# A nanobody against the small subunit of isopropylmalate dehydratase

An arginine on one of the target's helices offered charge, hydrogen bonding and a long carbon stem to pack against, and the starting nanobody engaged it in all these ways. The target was the 3-isopropylmalate dehydratase small subunit from Pyrobaculum calidifontis. Every structure and binding effect here was computed, not measured.

Target sequence: MLIRGRAIVYGDKIDTDVIIPAKYLVYTDPAILGQHAMEPIDPEFPKKAKGAILVAGRAFGMGSSREQAAIALKGAGVLAVVAESFARIFYRNAINVGLPVLQAPGVRAKVREGDELEVDLTGGVVRNLTTGEAIQGKPLAGLPLEILKAGGLLQYLKNRA

Starting nanobody: QVKLQESGGGLVQPGESLTLSCAVSVRDSDGGVMGWYRQAPGKQREMVASIFPSGGTEYLDSVKGRFTVSRDNTKNTVKLQMNSLKPEDTAIYYCNALAWAGDDLYEYWGQGTQVTVSS

Computed backbone of the complex, before any changes:
């Protein structure tokens, strides 16, 4: 499963309050949540997120277990999140809502804002098409991959019947 | 390691109610979805109801308002309350669970319980 897009880069320990502030948790609509994604640190994120690959450092999605964080990123049009590591609950929430995620230690050293990336979820490879470099991350397989291919957990549950 | 065991099926008259129960022998951590599927004679198996870790639920359109799925985490059970039963609800009902172990996701099925609604 290949995903291509331009990189938007953030640092370590981006928590769920940064991804989607608590005041927006009254909403469930992905489009509304997406308009406010990353608002505390990047008010321009909704304007550039569509078709983008979010690249972050360690512990992306730490903090509360709010599923709205993954919904907001997907609703903003983020195609995938590649991070040095993820908080476990965010990782699972992202797969459940059909937001591709890839753990790739070393990715922050090899990606700059605006680089064109190709992410191979099955191979676990992040290719920086701008620089020609590649980073080996952790491949996705099994049910997590099938859920992402279906577009999320609910669609997966309905299709496999 | 994980075992699902259904109970509560049987033969009933139209308009009556049944409660299906599914006992899970080992409760998984973090975020397992559980639910019910059914397969009527000569038909494909279909999702009837699912309950997500958040407490959110999803239903097959033809059972909305009549069926309610619920989870009791203290007893490691999922239940399906089936009200206003119709002959078209006749099927084998299967309990299903998805459960995380680390980064891996596993699927479990029960053996099924027969529900028959007489005409």
């Amino acid at each position: 499963m290949l995903i291509r897009g331009r990189a938007i880069v953030y640092g370590d320990k981006i928590d769920t309050d940064v991804i989607i502030p608590a005041k927006y948790l009254v909403y469930t609509d992905p489009a509304i949540l997406g308009q406010h994604a990353m608002e505390p640190i990047d008010p321009e994120f909704p304007k550039k997120a569509k078709g983008a690959i979010l690249v972050a450092g360690r512990a992306f999605g730490m903090g509360s277990s709010r599923e709205q964080a993954a919904i907001a990123l997907k609703g903003a049009g983020v195609l995938a999140v590649v991070a040095e590591s993820f908080a476990r609950i965010f990782y699972r929430n992202a797969i459940n809502v059909g937001l591709p995620v890839l753990q790739a230690p070393g990715v922050r050293a090899k990606v700059r804002e605006g680089d064109e990336l190709e992410v191979d979820l099955t191979g676990g490879v992040v290719r920086n098409l701008t620089t020609g470099e590649a980073i080996q991350g952790k491949p996705l397989a099994g049910l997590p991959l099938e859920i992402l291919k279906a577009g999320g957990l609910l669609q997966y549950l309905k299709n496999r019947a | 390691q994980v075992k699902l065991q259904e109970s509560g099926g049987g033969l009933v008259q139209p308009g009556e109610s049944l409660t299906l129960s599914c006992a899970v022998s080992v409760r998984d951590s973090d975020g397992g979805v559980m639910g019910w599927y059914r397969q009527a004679p000569g038909k494909q198996r279909e999702m009837v109801a699912s309950i997500f870790p958040s407490g959110g639920t999803e239903y097959l359109d033809s059972v909305k308002g009549r069926f309610t799925v619920s989870r009791d985490n203290t007893k490691n059970t999922v239940k399906l309350q089936m009200n206003s039963l119709k002959p078209e609800d006749t099927a084998i009902y299967y309990c299903n669970a998805l459960a995380w172990a680390g980064d891996d996701l596993y699927e479990y099925w029960g053996q099924g319980t027969q529900v028959t609604v007489s005409s």

Numbering is sequential along each chain and follows no antibody scheme. The arginine, target R92, met the binder's CDR1 and CDR3 loops. Elsewhere, target leucines L143, L153, L154 and L157 formed a hydrophobic surface bordered by R160. Each candidate was made from the incumbent, the best design so far, and compared with it.

## Candidate 1

F52W in CDR2, with L98Y and D103N in CDR3, reduced predicted binding. The larger W52 added target L154 to its contacts, and Y98 hydrogen-bonded to target R160, but neutral N103 gave up the salt bridge to target K138. Binder V33, Y37 and M47 also lost contacts, so the bulkier rings may have displaced their neighbours.

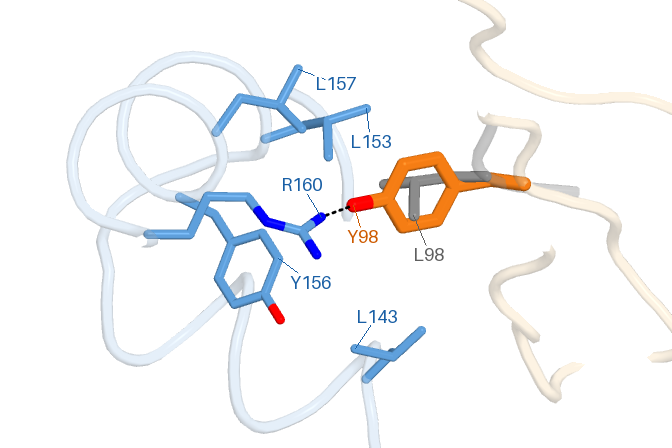
L98Y is shown beside target L143, L157 and R160, with the old side chain gray, the new one orange and target residues blue. Throughout, dashed lines are the polar contacts of just the one model drawn; the text follows the consensus of the predictions, so the two can differ.

## Candidate 2

With F52R, N96S and D103E, the modelled interaction got weaker. In CDR3, S96 kept the hydrogen bond to target R160, and E103 the salt bridge to target K138. Binder R52, however, left target L153 and L157 to pair with E67, suggesting that a salt bridge was a poor trade for hydrophobic packing.

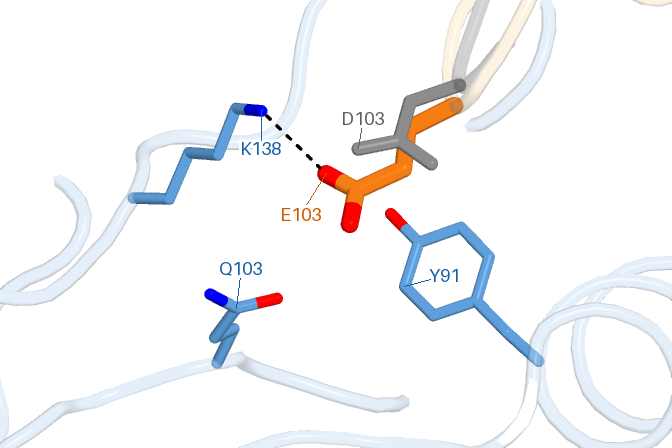
D103E is shown with target Y91, Q103 and K138.

## Candidate 3

D30N, F52N, S54Y and L105F, spread over all three CDRs, came out far behind in the prediction. Previously, binder D30 had paired with target R92, F52 had covered target L153 and L157, and L105 had rested on target L143 and P144. The model could not place this candidate reliably, so no new contacts explained the drop.

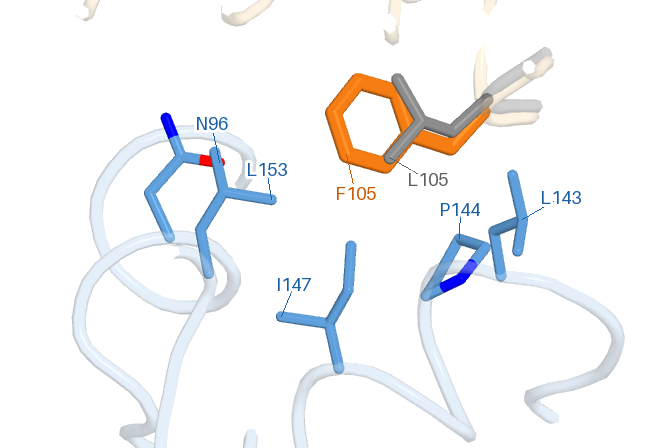
L105F is shown with target L143, P144 and I147.

## Candidate 4

Combining D30S, S54L, G102H and L105H made the nanobody much less likely to bind, by the model. Target R92 lost both its salt bridge to binder position 30 and its hydrogen bond to the backbone at 102. The more polar H105 held target L143 but released P144. New contacts from binder L54 and W100 evidently did not compensate.

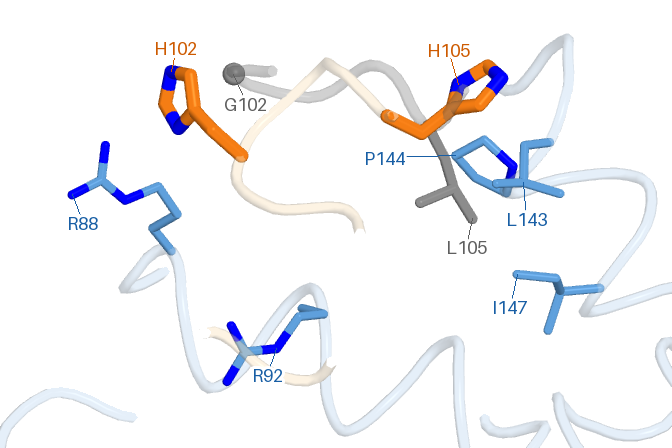
G102H and L105H appear with target R92, L143 and P144.

## Candidate 5

E58S and D103N left predicted binding about the same, and the incumbent stayed. The short S58 in CDR2 only grazed target L154, where glutamate had packed. Binder N103 traded the salt bridge with target K138 for contact with Y91, suggesting that this charge pair was dispensable.

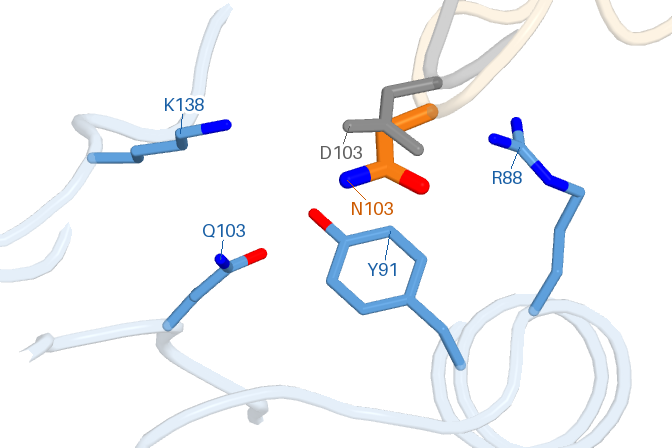
D103N is shown near target Y91 and K138.

## Candidate 6

V33E in CDR1 and S54R in CDR2 came out roughly level in the prediction and were not kept. Binder E33 retained target L157 but lost L153, while the long R54 lay against target E67, which serine had scarcely reached. Framework Y37 lost its hydrogen bond to the backbone of target L157. Gains and losses may have cancelled.

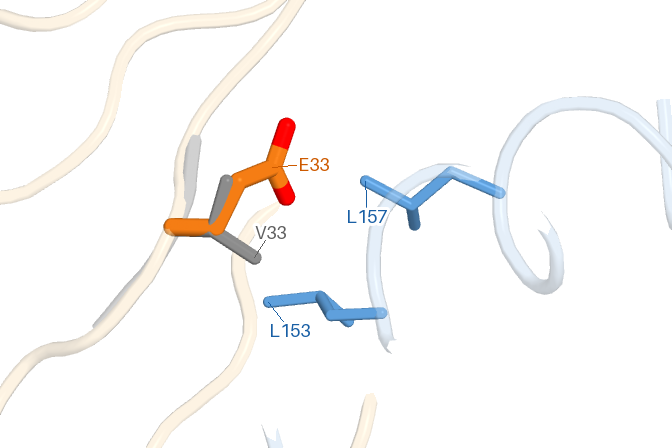
V33E is shown beside target L153 and L157.

## Candidate 7

The CDR3 substitutions L105I and Y106V weakened the modelled interaction. Binder I105 still touched target L143 and P144, V106 lost tyrosine's faint contact with L143, and binder Y37 again lost its backbone hydrogen bond. These modest changes explained little. Both new side chains branch close to the backbone, which may have suited the loop poorly.

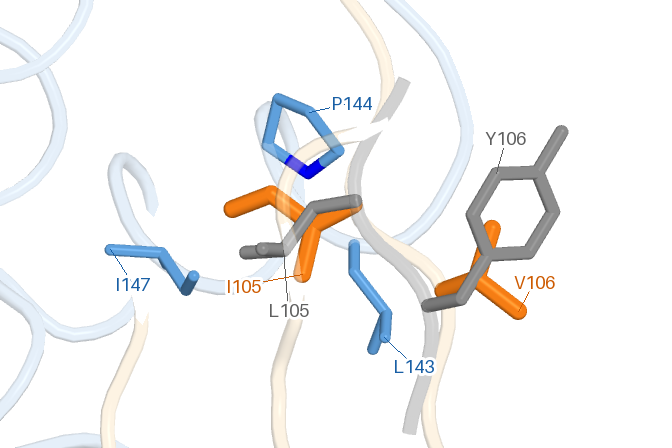
L105I and Y106V appear with target L143, P144 and I147.

## Candidate 8

G31P in CDR1, with T57P and E58V in CDR2, improved predicted binding and gave a new incumbent. Binder V58 packed against target L154 as glutamate had, but without bringing a charge to the leucine. Binder S54 gained a hydrogen bond to target E67, while Y37 lost its bond to the target backbone. Neither proline made steady contact, so any contribution may have come from stiffening the loops.

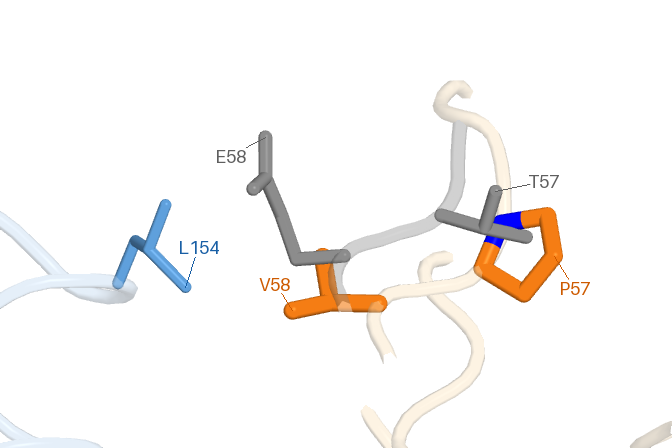
E58V and T57P are shown with target L154.

## Candidate 9

D30T and G32E in CDR1, with F52L and G56I in CDR2, came out ahead in the prediction, and all were carried forward. Binder T30 abandoned the salt bridge to target R92. Where glycine had made no lasting contact, E32 hydrogen-bonded to target N96 and lay against L153, a plausible though unisolated source of the gain.

The smaller L52 still covered target L153 and L157, and I56 only brushed L154. Binder M47 and S50 gained packing, while binder S54, V58 and N96 lost contacts.

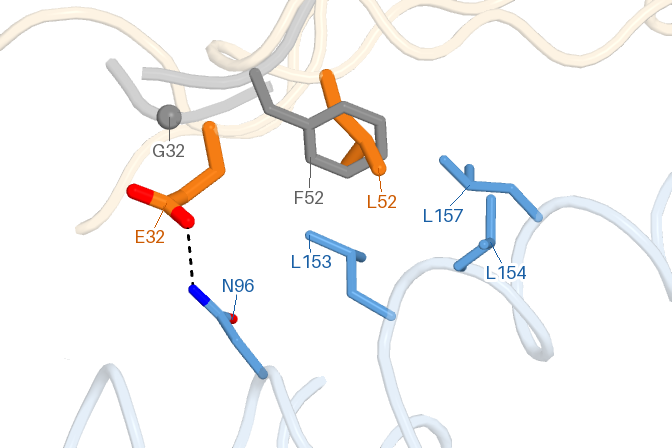
F52L and G32E appear with target N96, L153, L154 and L157.

## Candidate 10

Predicted binding was reduced by S50P in CDR2 and G102V in CDR3. Binder P50 still touched target L157, and V102 kept the backbone hydrogen bond to target R92. Nearby packing rearranged, however, and binder L52 lost target L153. Both new residues restrict the backbone, so strain was a possible cause.

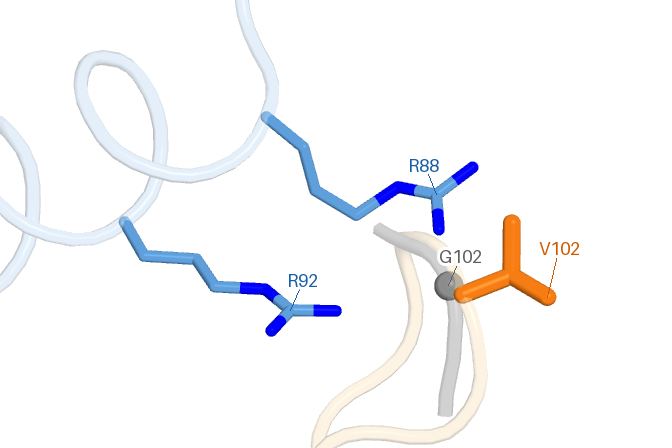
G102V is shown beside target R88 and R92.

## Candidate 11

With Y59D in CDR2 and L105D and E107P in CDR3, the modelled interaction got much weaker. Binder P107 could not keep the salt bridge to target R160, and D59 lost only a marginal contact. D105 hydrogen-bonded to the backbone of target L143 but placed a charge on a hydrophobic patch, which was probably costly. The whole nanobody also shifted on the target.

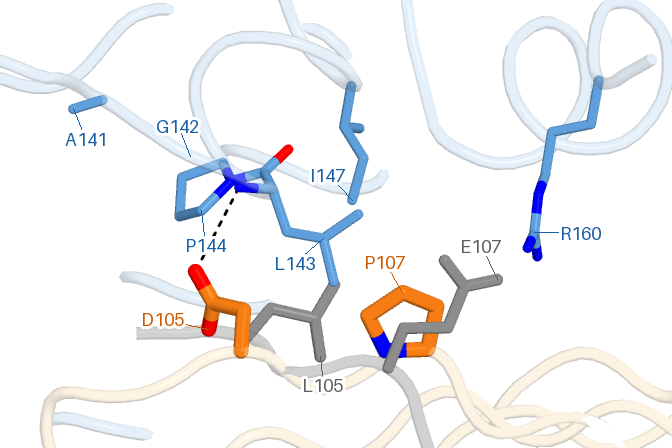
L105D and E107P appear with target L143, P144 and R160.

## Candidate 12

P53L in CDR2 and A99I in CDR3 made the nanobody more likely to bind, by the model, and it became the incumbent. Neither position touched the target steadily before or after, so contacts did not explain the gain. The substitutions may have altered loop shape or internal packing.

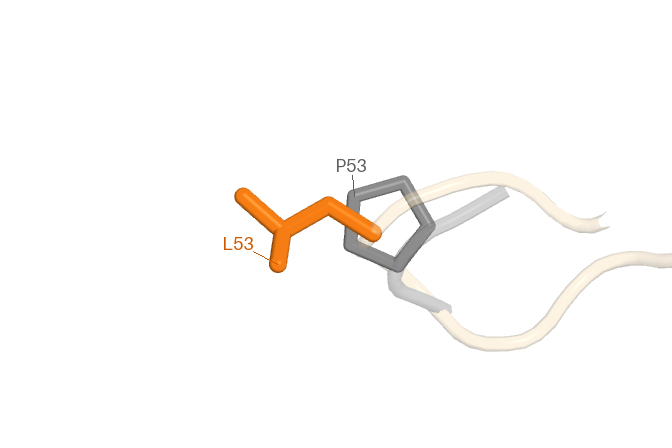
P53L is shown with no target residue close enough to draw.

## Candidate 13

Predicted binding was essentially unchanged by I56T, A101S and D103Y, so the incumbent remained. Binder Y103 spread over target F86, R88, Y91 and Q103 and hydrogen-bonded to the F86 backbone, but lost the K138 salt bridge. Binder positions 56 and 101 stayed peripheral. A broader footprint brought no evident advantage.

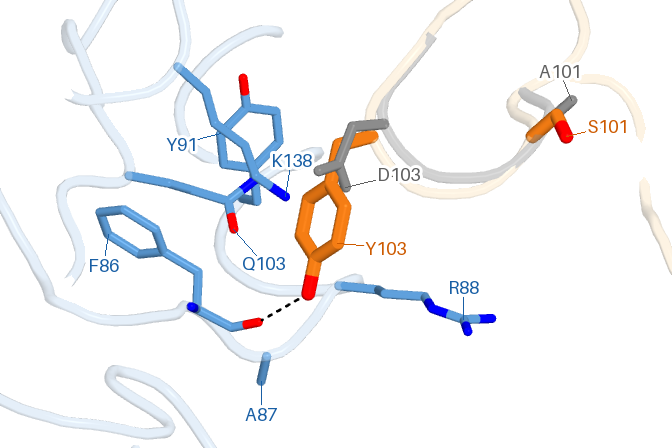
D103Y and A101S appear with target F86, R88, Y91 and Q103.

## Candidate 14

S50L, L52I and A101V finished about even in the prediction and were not retained. Binder L50 kept target L157, while I52 exchanged L157 for L154, which binder I56 now also packed against. V101 lost a faint contact with target R92. The leucine surface seemed to accept more than one aliphatic arrangement.

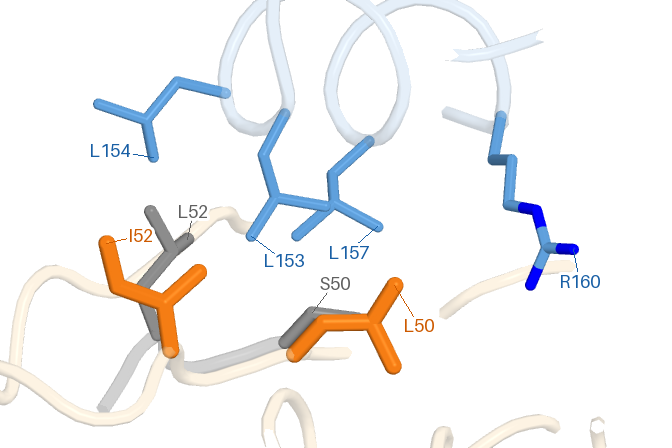
L52I and S50L are shown with target L153, L154 and L157.

## Candidate 15

After D103S and Y106F in CDR3, the modelled interaction was about as strong as before, and the incumbent stood. Binder S103 stayed against target Y91 and replaced the K138 salt bridge with a hydrogen bond. F106 skimmed target L143 as tyrosine had, suggesting that the hydroxyl mattered little.

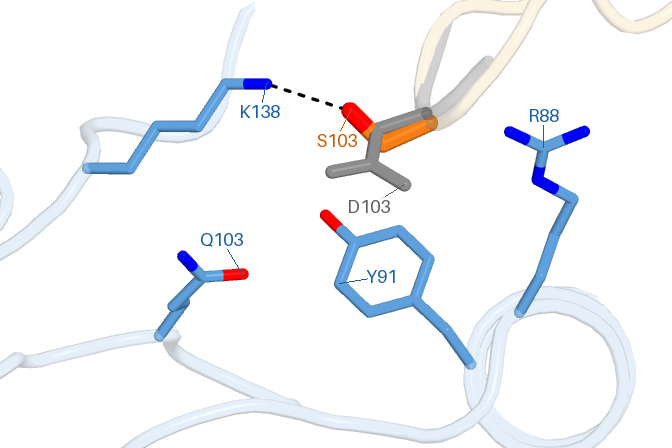
D103S is shown near target Y91 and K138.

## Candidate 16

W100D and D103V, both in CDR3, sharply reduced predicted binding. The tryptophan had spanned target R92, I95 and P144. The small, charged D100 kept R92 and paired with target R88, but left I95 and P144. The backbone hydrogen bond to R92 passed from binder G102 to V103. Since position 103 had tolerated varied residues, losing the tryptophan was the likelier cause.

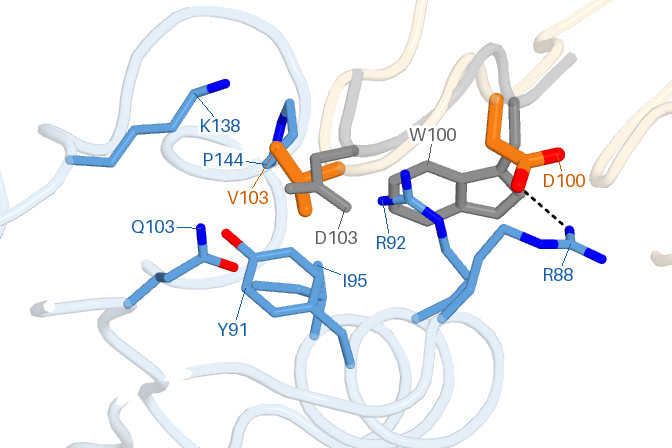
D103V and W100D appear with target R88, R92, I95 and P144.

## The final design

Candidate 12 was the best overall and came out far ahead of the start in the prediction, with a confidently modelled interface. It carried D30T, G31P, G32E, F52L, P53L, G56I, T57P, E58V and A99I.

Final sequence: QVKLQESGGGLVQPGESLTLSCAVSVRDSTPEVMGWYRQAPGKQREMVASILLSGIPVYLDSVKGRFTVSRDNTKNTVKLQMNSLKPEDTAIYYCNALIWAGDDLYEYWGQGTQVTVSS

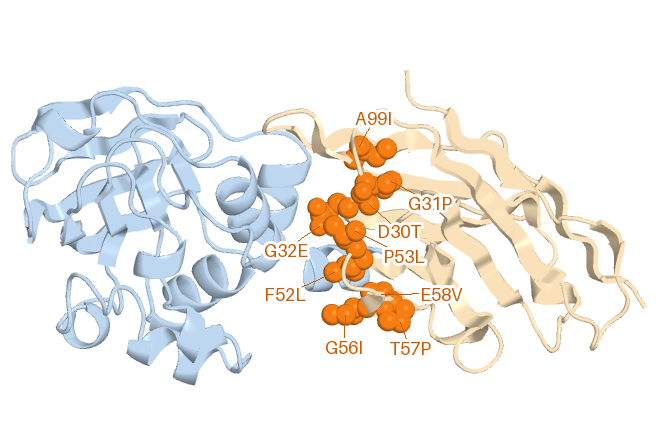
The final complex is shown with the target pale blue, the binder pale orange and side chains that differ from the start as orange spheres.

## What this target wants from a binder

Because substitutions always came in groups, preferences at single positions remain inferences. The predictions favored hydrophobic cover for target L153 and L157, supplied by binder V33, a medium aliphatic residue at 52, and V58. In CDR3 they favored a large aromatic at 100, against target R92, I95 and P144, and leucine at 105, against target L143 and P144.

Around that core, the favored design used binder E32 to hydrogen-bond to target N96 and the backbone of G102 to hold target R92. Acidic E107 and framework Y37 and M47 surrounded target R160. Binder position 103 was permissive, accepting asparagine, serine or tyrosine.

The predictions disfavored candidates that put charged or polar side chains at binder positions 52, 100 or 105, replaced glycine at 102, placed proline at 50 or 107, or combined bulky rings at 52 and 98. New salt bridges did not rescue predicted binding when hydrophobic packing was lost.